Target, an SRPBCC family protein from Nocardia brasiliensis: MASVRKELVVDADPAEIWDIIRDFADGPTRMAPGFAVRSALAEPGYRVVDFADGSVLRERLVVIEENERRFVYSIVGGSVTPEHNNACMQVFPHGDGQTRFVWTHDVLPDALAEPFGAAMDNGLAVFGRSISTSTL

Starting antibody Fv: VH: QVQLQQWGAGLLKPSETLSLTCAVYGVSISSSFLYWIRQPPGKGLEWIGEILNGVFPYYNPSLKSRVTISVDTSKNQFSLKLSSVTAADTAVYYCARTGVEESDEILILKSIWGQGTMVTVSS VL: DIQMTQSPSSLSASVGDRVTITCRASQSVYRGLNWYQQKPGKAPKLLIYAAKRLQSGVPSRFSGSGSGTDFTLTISSLQPEDFATYYCQQPHSNPPTFGQGTKLEIK

Modelled complex:
Amino acid sequence: MASVRKELVVDADPAEIWDIIRDFADGPTRMAPGFAVRSALAEPGYRVVDFADGSVLRERLVVIEENERRFVYSIVGGSVTPEHNNACMQVFPHGDGQTRFVWTHDVLPDALAEPFGAAMDNGLAVFGRSISTSTL
Amino acid sequence: QVQLQQWGAGLLKPSETLSLTCAVYGVSISSSFLYWIRQPPGKGLEWIGEILNGVFPYYNPSLKSRVTISVDTSKNQFSLKLSSVTAADTAVYYCARTGVEESDEILILKSIWGQGTMVTVSS
Amino acid sequence: DIQMTQSPSSLSASVGDRVTITCRASQSVYRGLNWYQQKPGKAPKLLIYAAKRLQSGVPSRFSGSGSGTDFTLTISSLQPEDFATYYCQQPHSNPPTFGQGTKLEIK
């Protein structure tokens, strides 16, 4: 079992970021417009997310914990089918008007850790840019 | 410390291809937005284009037919080519990068610019 | 394209003055507006992002306000090092665009 953890401080209130993340159907395209090009509910408790590179992920909702602002999902198929995946997005206050966003994936086989980490870095760059305008 | 350094030919004749290179130090360009911006003498700034992860280019529609941004991950460099130049392409050209960096033990999104390269296209 | 129009195009002021520069977008950019300072021979320097957030290392005399289409950069007490050209920018869409600039000069 390998674990990948990424964090980013963004310039928006935790409630604003949480409102995006907790939206199981549209969260991915709201978080990362242009990187996630389509997100839609499939059967109950599942979503399908299409990415700009042509990859597709089928994801199961595991839990939404409103009081903890903790969103847990699992990649169950699509362009990759892990033996095991548990993914968590959680938001925390970080001073006035900022949020610390924490994103983890626990995966099997361990070899998925590197490509998942690289994809997460791309997602974080797009997410940060979509929330913050400290970019070009 | 992340730094950008840029270079390329500063004097061109009409119809030639402008070619500039930007090297990124202190961080990998693999998960970066990489940009080119230009500024004609005495005028404002014009966004030329960007590329994410070497794969997702987006160009200013006014320049799209003449612009290519390329990435060489083995050298941690990216480049601009602008074909069929005219005097109107005379400008200072800047490269820039936006990506996740550590600041005060936290991770933030940060933008850094190159020093600029003056390119003159003779009339 | 979203056109960004700055007012005034140039401005003369004295050290200690309060200066305001405005930027109008041709359509809504919400909070997606940056302010840059540029001195001759140098790359632009980001001052304000997300309309009102101060970039690290920028003095507190700089502030930004506005949303939607109308935005303002304010310098509360002008210092000698603040004589420069200022640009607004929408960085998000189709393509990213800059205002034409406002040159702030010594009176």
């Amino acid at each position: 079992m390998a674990s990948v953890r990424k964090e980013l401080v963004v310039d928006a209130d935790p409630a604003e970021i949480w409102d995006i993340i907790r939206d199981f159907a549209d969260g991915p395209t709201r978080m990362a417009p242009g990187f996630a090009v389509r997100s839609a509910l499939a059967e109950p408790g599942y979503r399908v997310v299409d990415f700009a590179d042509g990859s597709v992920l089928r994801e199961r909702l595991v839990v939404i914990e409103e009081n903890e602002r903790r969103f847990v999902y699992s990649i169950v198929g699509g362009s990759v089918t892990p033996e095991h995946n548990n993914a968590c997005m959680q938001v925390f206050p970080h001073g006035d008007g900022q949020t610390r966003f924490v994103w983890t994936h626990d995966v099997l086989p361990d070899a998925l850790a590197e490509p998942f980490g690289a994809a997460m870095d791309n997602g974080l760059a797009v997410f940060g840019r979509s929330i913050s305008t400290s970019t070009l | 410390q992340v730094q950008l350094q840029q270079w390329g030919a500063g004097l061109l004749k009409p119809s030639e291809t402008l070619s500039l290179t930007c090297a990124v130090y202190g961080v990998s360009i693999s998960s970066s937005f990489l940009y080119w911006i230009r500024q004609p003498p005495g005028k404002g700034l014009e966004w030329i284009g960007e590329i994410l992860n070497g794969v997702f280019p987006y160009y200013n529609p006014s320049l799209k037919s003449r612009v290519t941004i390329s990435v060489d991950t083995s050298k941690n460099q990216f480049s601009l080519k602008l074909s069929s130049v005219t005097a109107a392409d005379t400008a200072v050209y800047y490269c820039a990068r936006t990506g996740v960096e550590e600041s005060d033990e936290i991770l933030i999104l940060k933008s850094i610019w190159g020093q600029g390269t003056m390119v003159t296209v003779s009339s | 394209d979203i056109q960004m129009t700055q007012s005034p195009s140039s401005l003369s002021a004295s050290v200690g003055d309060r200066v305001t520069i405005t930027c109008r977008a041709s359509q809504s950019v919400y909070r997606g507006l940056n302010w840059y300072q540029q001195k001759p021979g140098k790359a632009p320097k980001l001052l304000i992002y997300a309309a009102k957030r101060l970039q690290s290392g920028v003095p507190s005399r700089f502030s930004g306000s506005g949303s939607g289409t109308d935005f303002t950069l304010t310098i509360s007490s002008l210092q000698p090092e603040d004589f420069a050209t200022y640009y607004c920018q929408q960085p998000h869409s189709n393509p990213p665009t800059f205002g034409q600039g406002t040159k702030l000069e010594i009176k």

The site covers the target's helix around Asp121 to Arg129, its tail ending at Leu136, and a strand near Val9. Antibody residues are marked heavy or light and numbered sequentially along each chain; unmarked residues are the target's. All structures and binding effects here are computed, not measured. Each round edits the incumbent, the best design so far.

Is heavy T98E/light P96F likely to strengthen binding, given that heavy Thr98 rests on Thr135 and light Pro96 grazes Leu136? Yes, likely, and both edits carry forward. The pose shifts: each new side chain brushes Arg129, and light His92 gains a hydrogen bond to the Thr133 backbone. Reseating the tail may help, but neither edit can be credited alone.

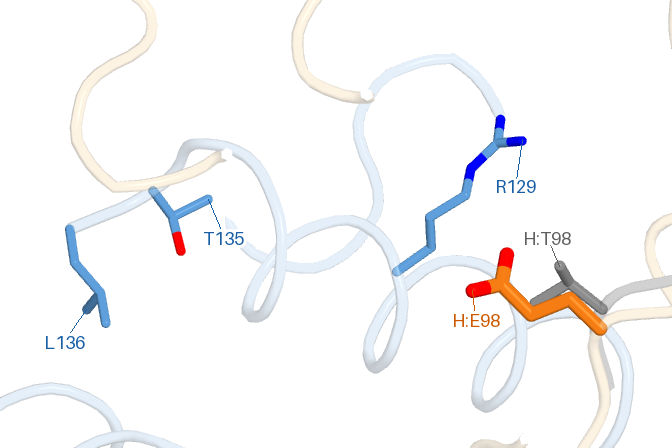
Heavy T98E near Arg129, Thr135 and Leu136, with the old side chain gray, the new one orange and target residues blue. These views use one predicted model apiece and draw its polar contacts as dashes; the description keeps to bonds found in a majority of the models.

Light Tyr30 skims Ser134 and Leu136, while light Arg53 lies against Asp11 and hydrogen-bonds to the backbone of Asp96 and Gly97. Does light Y30A/R53Y bind less or more avidly than the incumbent? Far less avidly, by prediction, and no reliable pose emerges. Tyrosine probably cannot replace arginine's charge and hydrogen bonds in this acidic patch, though losing the light Tyr30 ring may also matter.

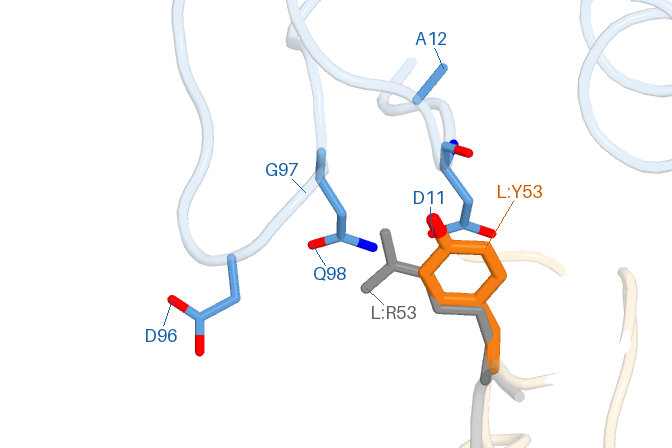
Light R53Y, overlaid on the earlier pose, near Asp11, Asp96 and Gly97.

Heavy Leu52 just reaches Val126, and heavy Phe56 sits on Ala52. What is the call on heavy L52F/F56M: keep, cut or indifferent? Keep both; predicted binding improves. In a shifted pose, heavy Phe52 packs against Phe35, Asn122, Ala125 and Val126, while heavy Met56 covers Gly34, Phe35 and Ala52. Together they probably fill this largely nonpolar surface better.

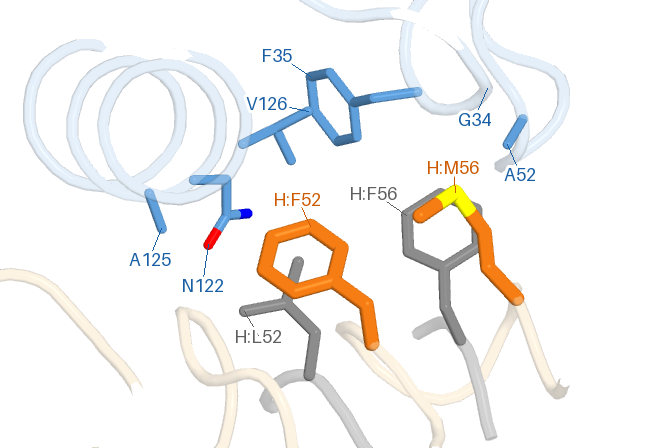
Heavy L52F/F56M among Gly34, Phe35, Ala52, Asn122, Ala125 and Val126.

Heavy Leu107 packs on Lys6 and Leu8 and pairs its backbone with Glu7 and Val9; heavy Leu109 leans on Arg129. Is heavy L107K/L109P likely to tighten binding? No, it probably weakens it greatly. The lysine forms a salt bridge with Asp121 but sits near the like-charged Lys6, and the proline only grazes Thr133 and Thr135. The strand pairing disappears, plausibly the main cost.

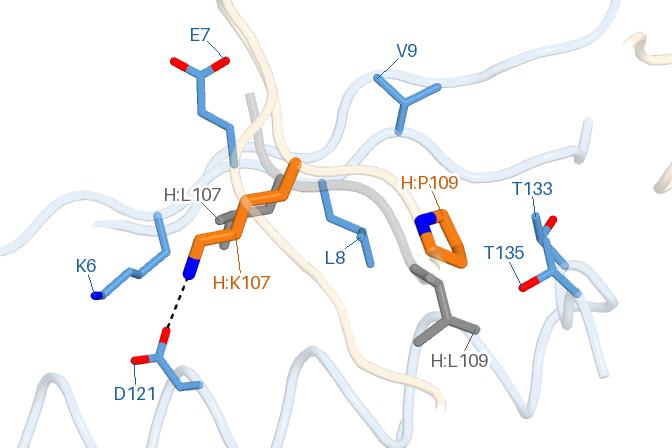
Heavy L107K/L109P with Lys6 to Val9, Asp121, Thr133 and Thr135.

Heavy Phe52 lies between Phe35 and the helix, and light Arg53 now forms a salt bridge with Asp11. Would heavy F52S/light R53N bind less or more avidly? Much less avidly, the prediction says, with no dependable pose. Serine gives up the ring and asparagine the charge, so either loss could be responsible.

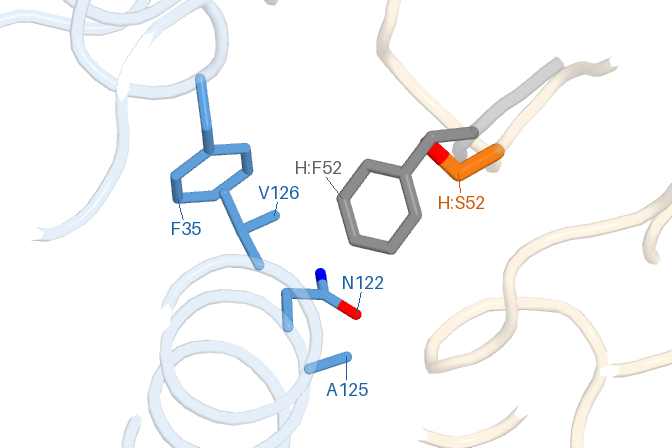
Heavy F52S, overlaid on the earlier pose, near Phe35, Asn122, Ala125 and Val126.

Keep, cut or indifferent on heavy V100G/K110V, where heavy Val100 contacts Leu124 and heavy Lys110 brushes Thr135? Cut; predicted binding falls sharply, and the complex cannot be placed with confidence. Glycine removes a nonpolar contact and may loosen CDR-H3, although the lysine edit could share the blame.

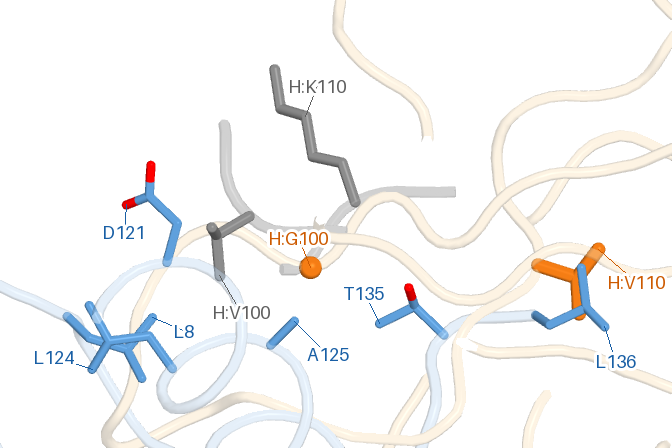
Heavy V100G/K110V, overlaid on the earlier pose, near Leu124, Ala125 and Thr135.

Heavy Asn53 lightly touches Phe35 and Asn122, and heavy Val55 rests on Asp53. Should heavy N53V/V55G strengthen binding? No, it probably weakens it. The new valine finds no steady partner, the glycine merely skims Ala52, and heavy Met56 loses Gly34 and Phe35. The original pair may help hold CDR-H2 in position.

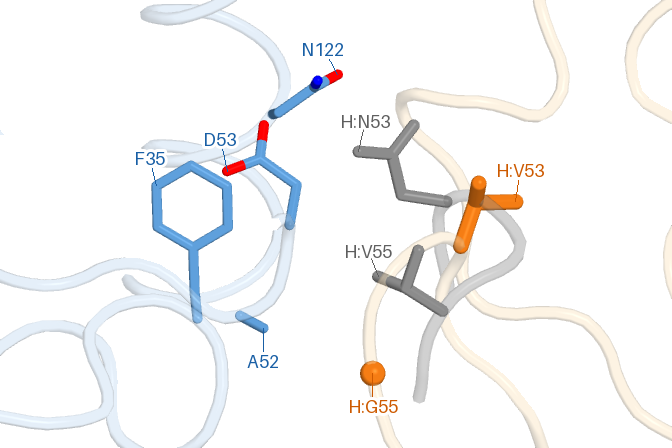
Heavy N53V/V55G near Phe35, Ala52, Asp53 and Asn122.

Heavy Ile108 makes only glancing contact with Leu8. Is heavy I108Y a less or more avid binder than the incumbent? More avid, as modelled, so it becomes the incumbent. The tyrosine packs on Val9, although heavy Ile106 lets go of Leu8. A broad ring probably covers this exposed strand better than isoleucine does.

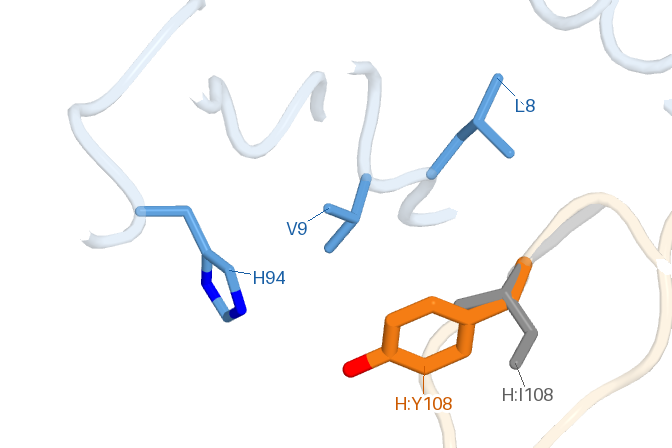
Heavy I108Y beside Leu8, Val9 and His94.

Heavy Glu98 now lies against Arg129 and Ser134 and hydrogen-bonds to Ser134 and Thr135. How should heavy E98A be called: keep, cut or indifferent? Cut; computed binding is much worse. Alanine holds no steady contact, and heavy Ala96 loses Leu136. This single edit suggests that glutamate's reach and hydrogen-bond acceptors anchor the tail.

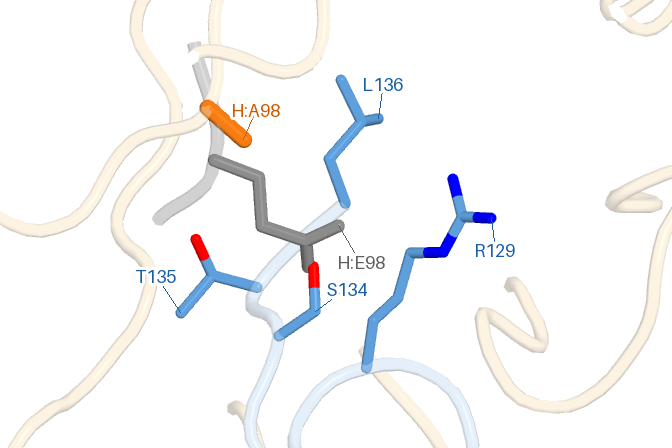
Heavy E98A near Arg129, Ser134, Thr135 and Leu136.

With heavy Phe52 on Phe35 and the helix, and heavy Glu98 bonded to the tail, is heavy F52Q/E98Y likely to improve binding? No, it probably weakens it severely. Glutamine only brushes Asn122 and Val126, and heavy Met56 loses its packing. Tyrosine lies against Arg129, Ser134 and Thr135 without glutamate's hydrogen bonds. Bulk seems a poor substitute for those bonds, though the two edits cannot be separated.

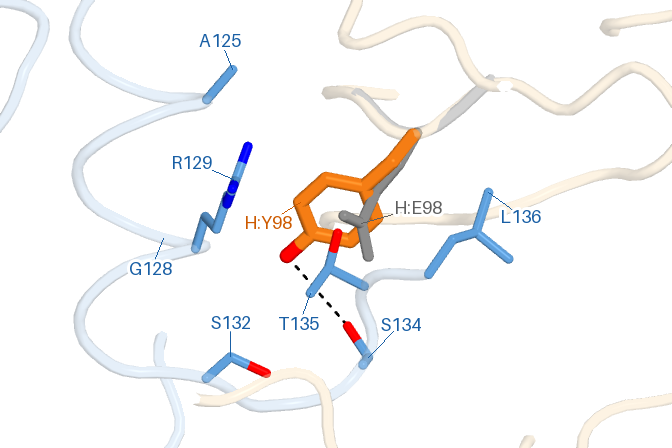
Heavy E98Y near Arg129, Ser134 and Thr135.

Heavy Ala96 sits against the terminal Leu136. Does heavy A96W bind less or more avidly? Less avidly, in the model. Tryptophan makes no lasting target contact, heavy Tyr35 loses Leu136, and heavy Glu98 loses Ser134. The large ring probably crowds the space that receives the tail.

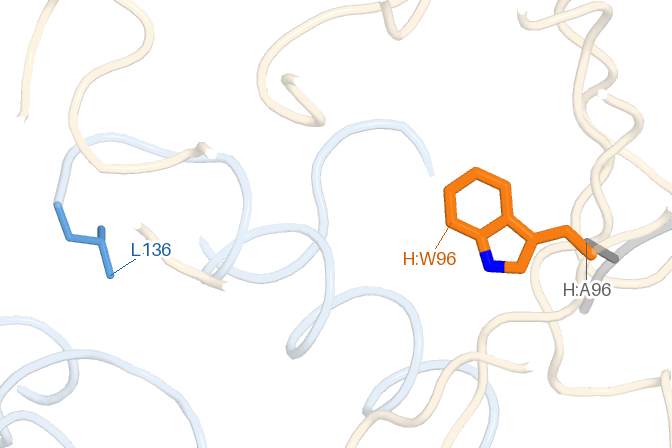
Heavy A96W beside Leu136.

Heavy Glu105 scarcely meets Glu7. Is heavy E105Q a keep, a cut or indifferent? Indifferent; predicted binding is about flat, and the incumbent stays. Glutamine grazes Glu7 just as lightly, so the acids were probably too loosely associated for their repulsion to matter.

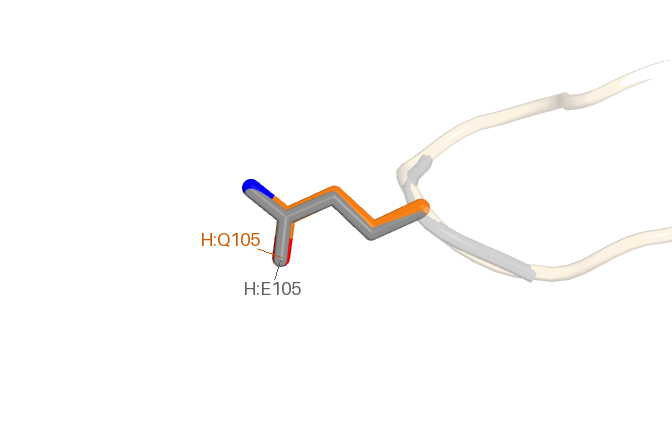
Heavy E105Q, with no target residue close enough to draw.

Heavy Val100 packs against Leu124 and Ala125. Is heavy V100L likely to strengthen binding? Yes, likely, and it carries forward. Leucine keeps both contacts and reaches Asp121, while hydrogen bonds appear from heavy Tyr35 to Ser134 and from heavy Asn53 to Asn122. A longer nonpolar side chain seems to fit the helix better, consistent with the earlier glycine result.

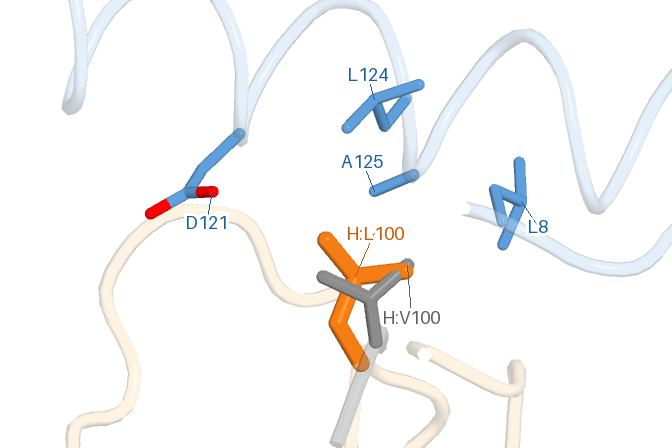
Heavy V100L near Leu8, Asp121, Leu124 and Ala125.

Heavy Ser31 touches Asp121 and hydrogen-bonds to Asn122, and light Arg31 forms a salt bridge with Glu16. Would heavy S31D/light R31Q bind less or more avidly? Less avidly, by prediction. Aspartate loses the Asn122 bonds and puts a negative charge beside Asp121, while glutamine loses the salt bridge. Both edits plausibly worsen the charge match.

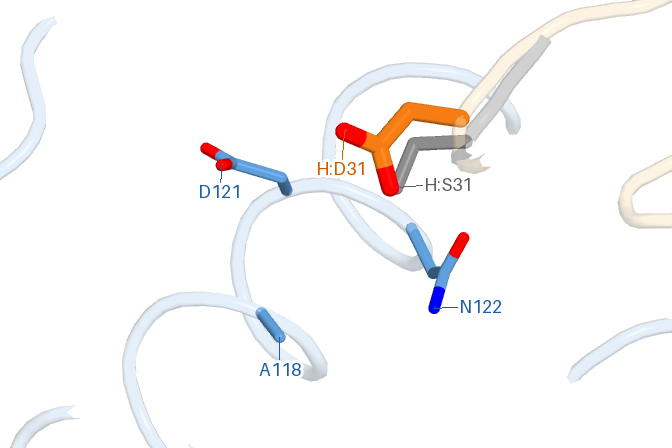
Heavy S31D near Ala118, Asp121 and Asn122.

The best design carries heavy L52F/F56M/T98E/V100L/I108Y and light P96F. It has a confidently modelled interface and is predicted to bind far better than the start.

Its sequence: VH: QVQLQQWGAGLLKPSETLSLTCAVYGVSISSSFLYWIRQPPGKGLEWIGEIFNGVMPYYNPSLKSRVTISVDTSKNQFSLKLSSVTAADTAVYYCAREGLEESDEILYLKSIWGQGTMVTVSS VL: DIQMTQSPSSLSASVGDRVTITCRASQSVYRGLNWYQQKPGKAPKLLIYAAKRLQSGVPSRFSGSGSGTDFTLTISSLQPEDFATYYCQQPHSNPFTFGQGTKLEIK

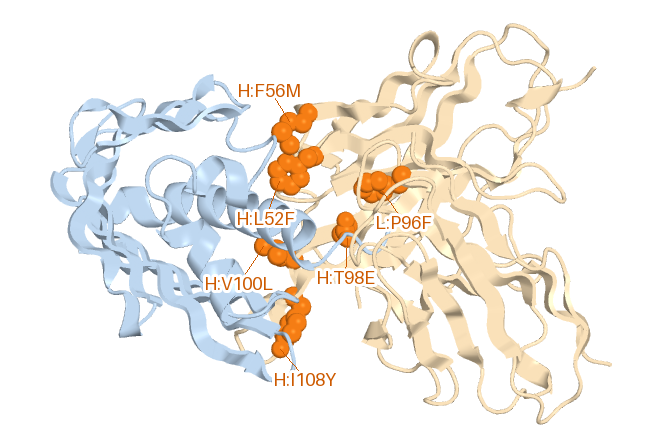
The final complex, target pale blue and binder pale orange, with changed side chains as orange spheres.

For this target, the predictions favor nonpolar cover on the helix and strand, and hydrogen bonds to the tail. Single edits give the clearest evidence: glutamate at heavy 98 for Ser134 and Thr135, leucine at heavy 100 for Leu124 and Ala125, tyrosine at heavy 108 for Val9, and a small residue at heavy 96 beside Leu136.

Paired edits suggest, less firmly, phenylalanine at heavy 52 and methionine at heavy 56 around Phe35 and Ala52, leucine at heavy 107 with its strand pairing intact, and arginines at light 31 and 53 facing Glu16 and Asp11. Heavy Phe33, Tyr35 and Glu50 engage Arg129 but remain untested. The predictions disfavor bulk at heavy 96 and removing the heavy 98 glutamate and, more tentatively, polar residues at heavy 52, glycine or proline in the contacting stretch of CDR-H3, and like charges beside Lys6 or Asp121.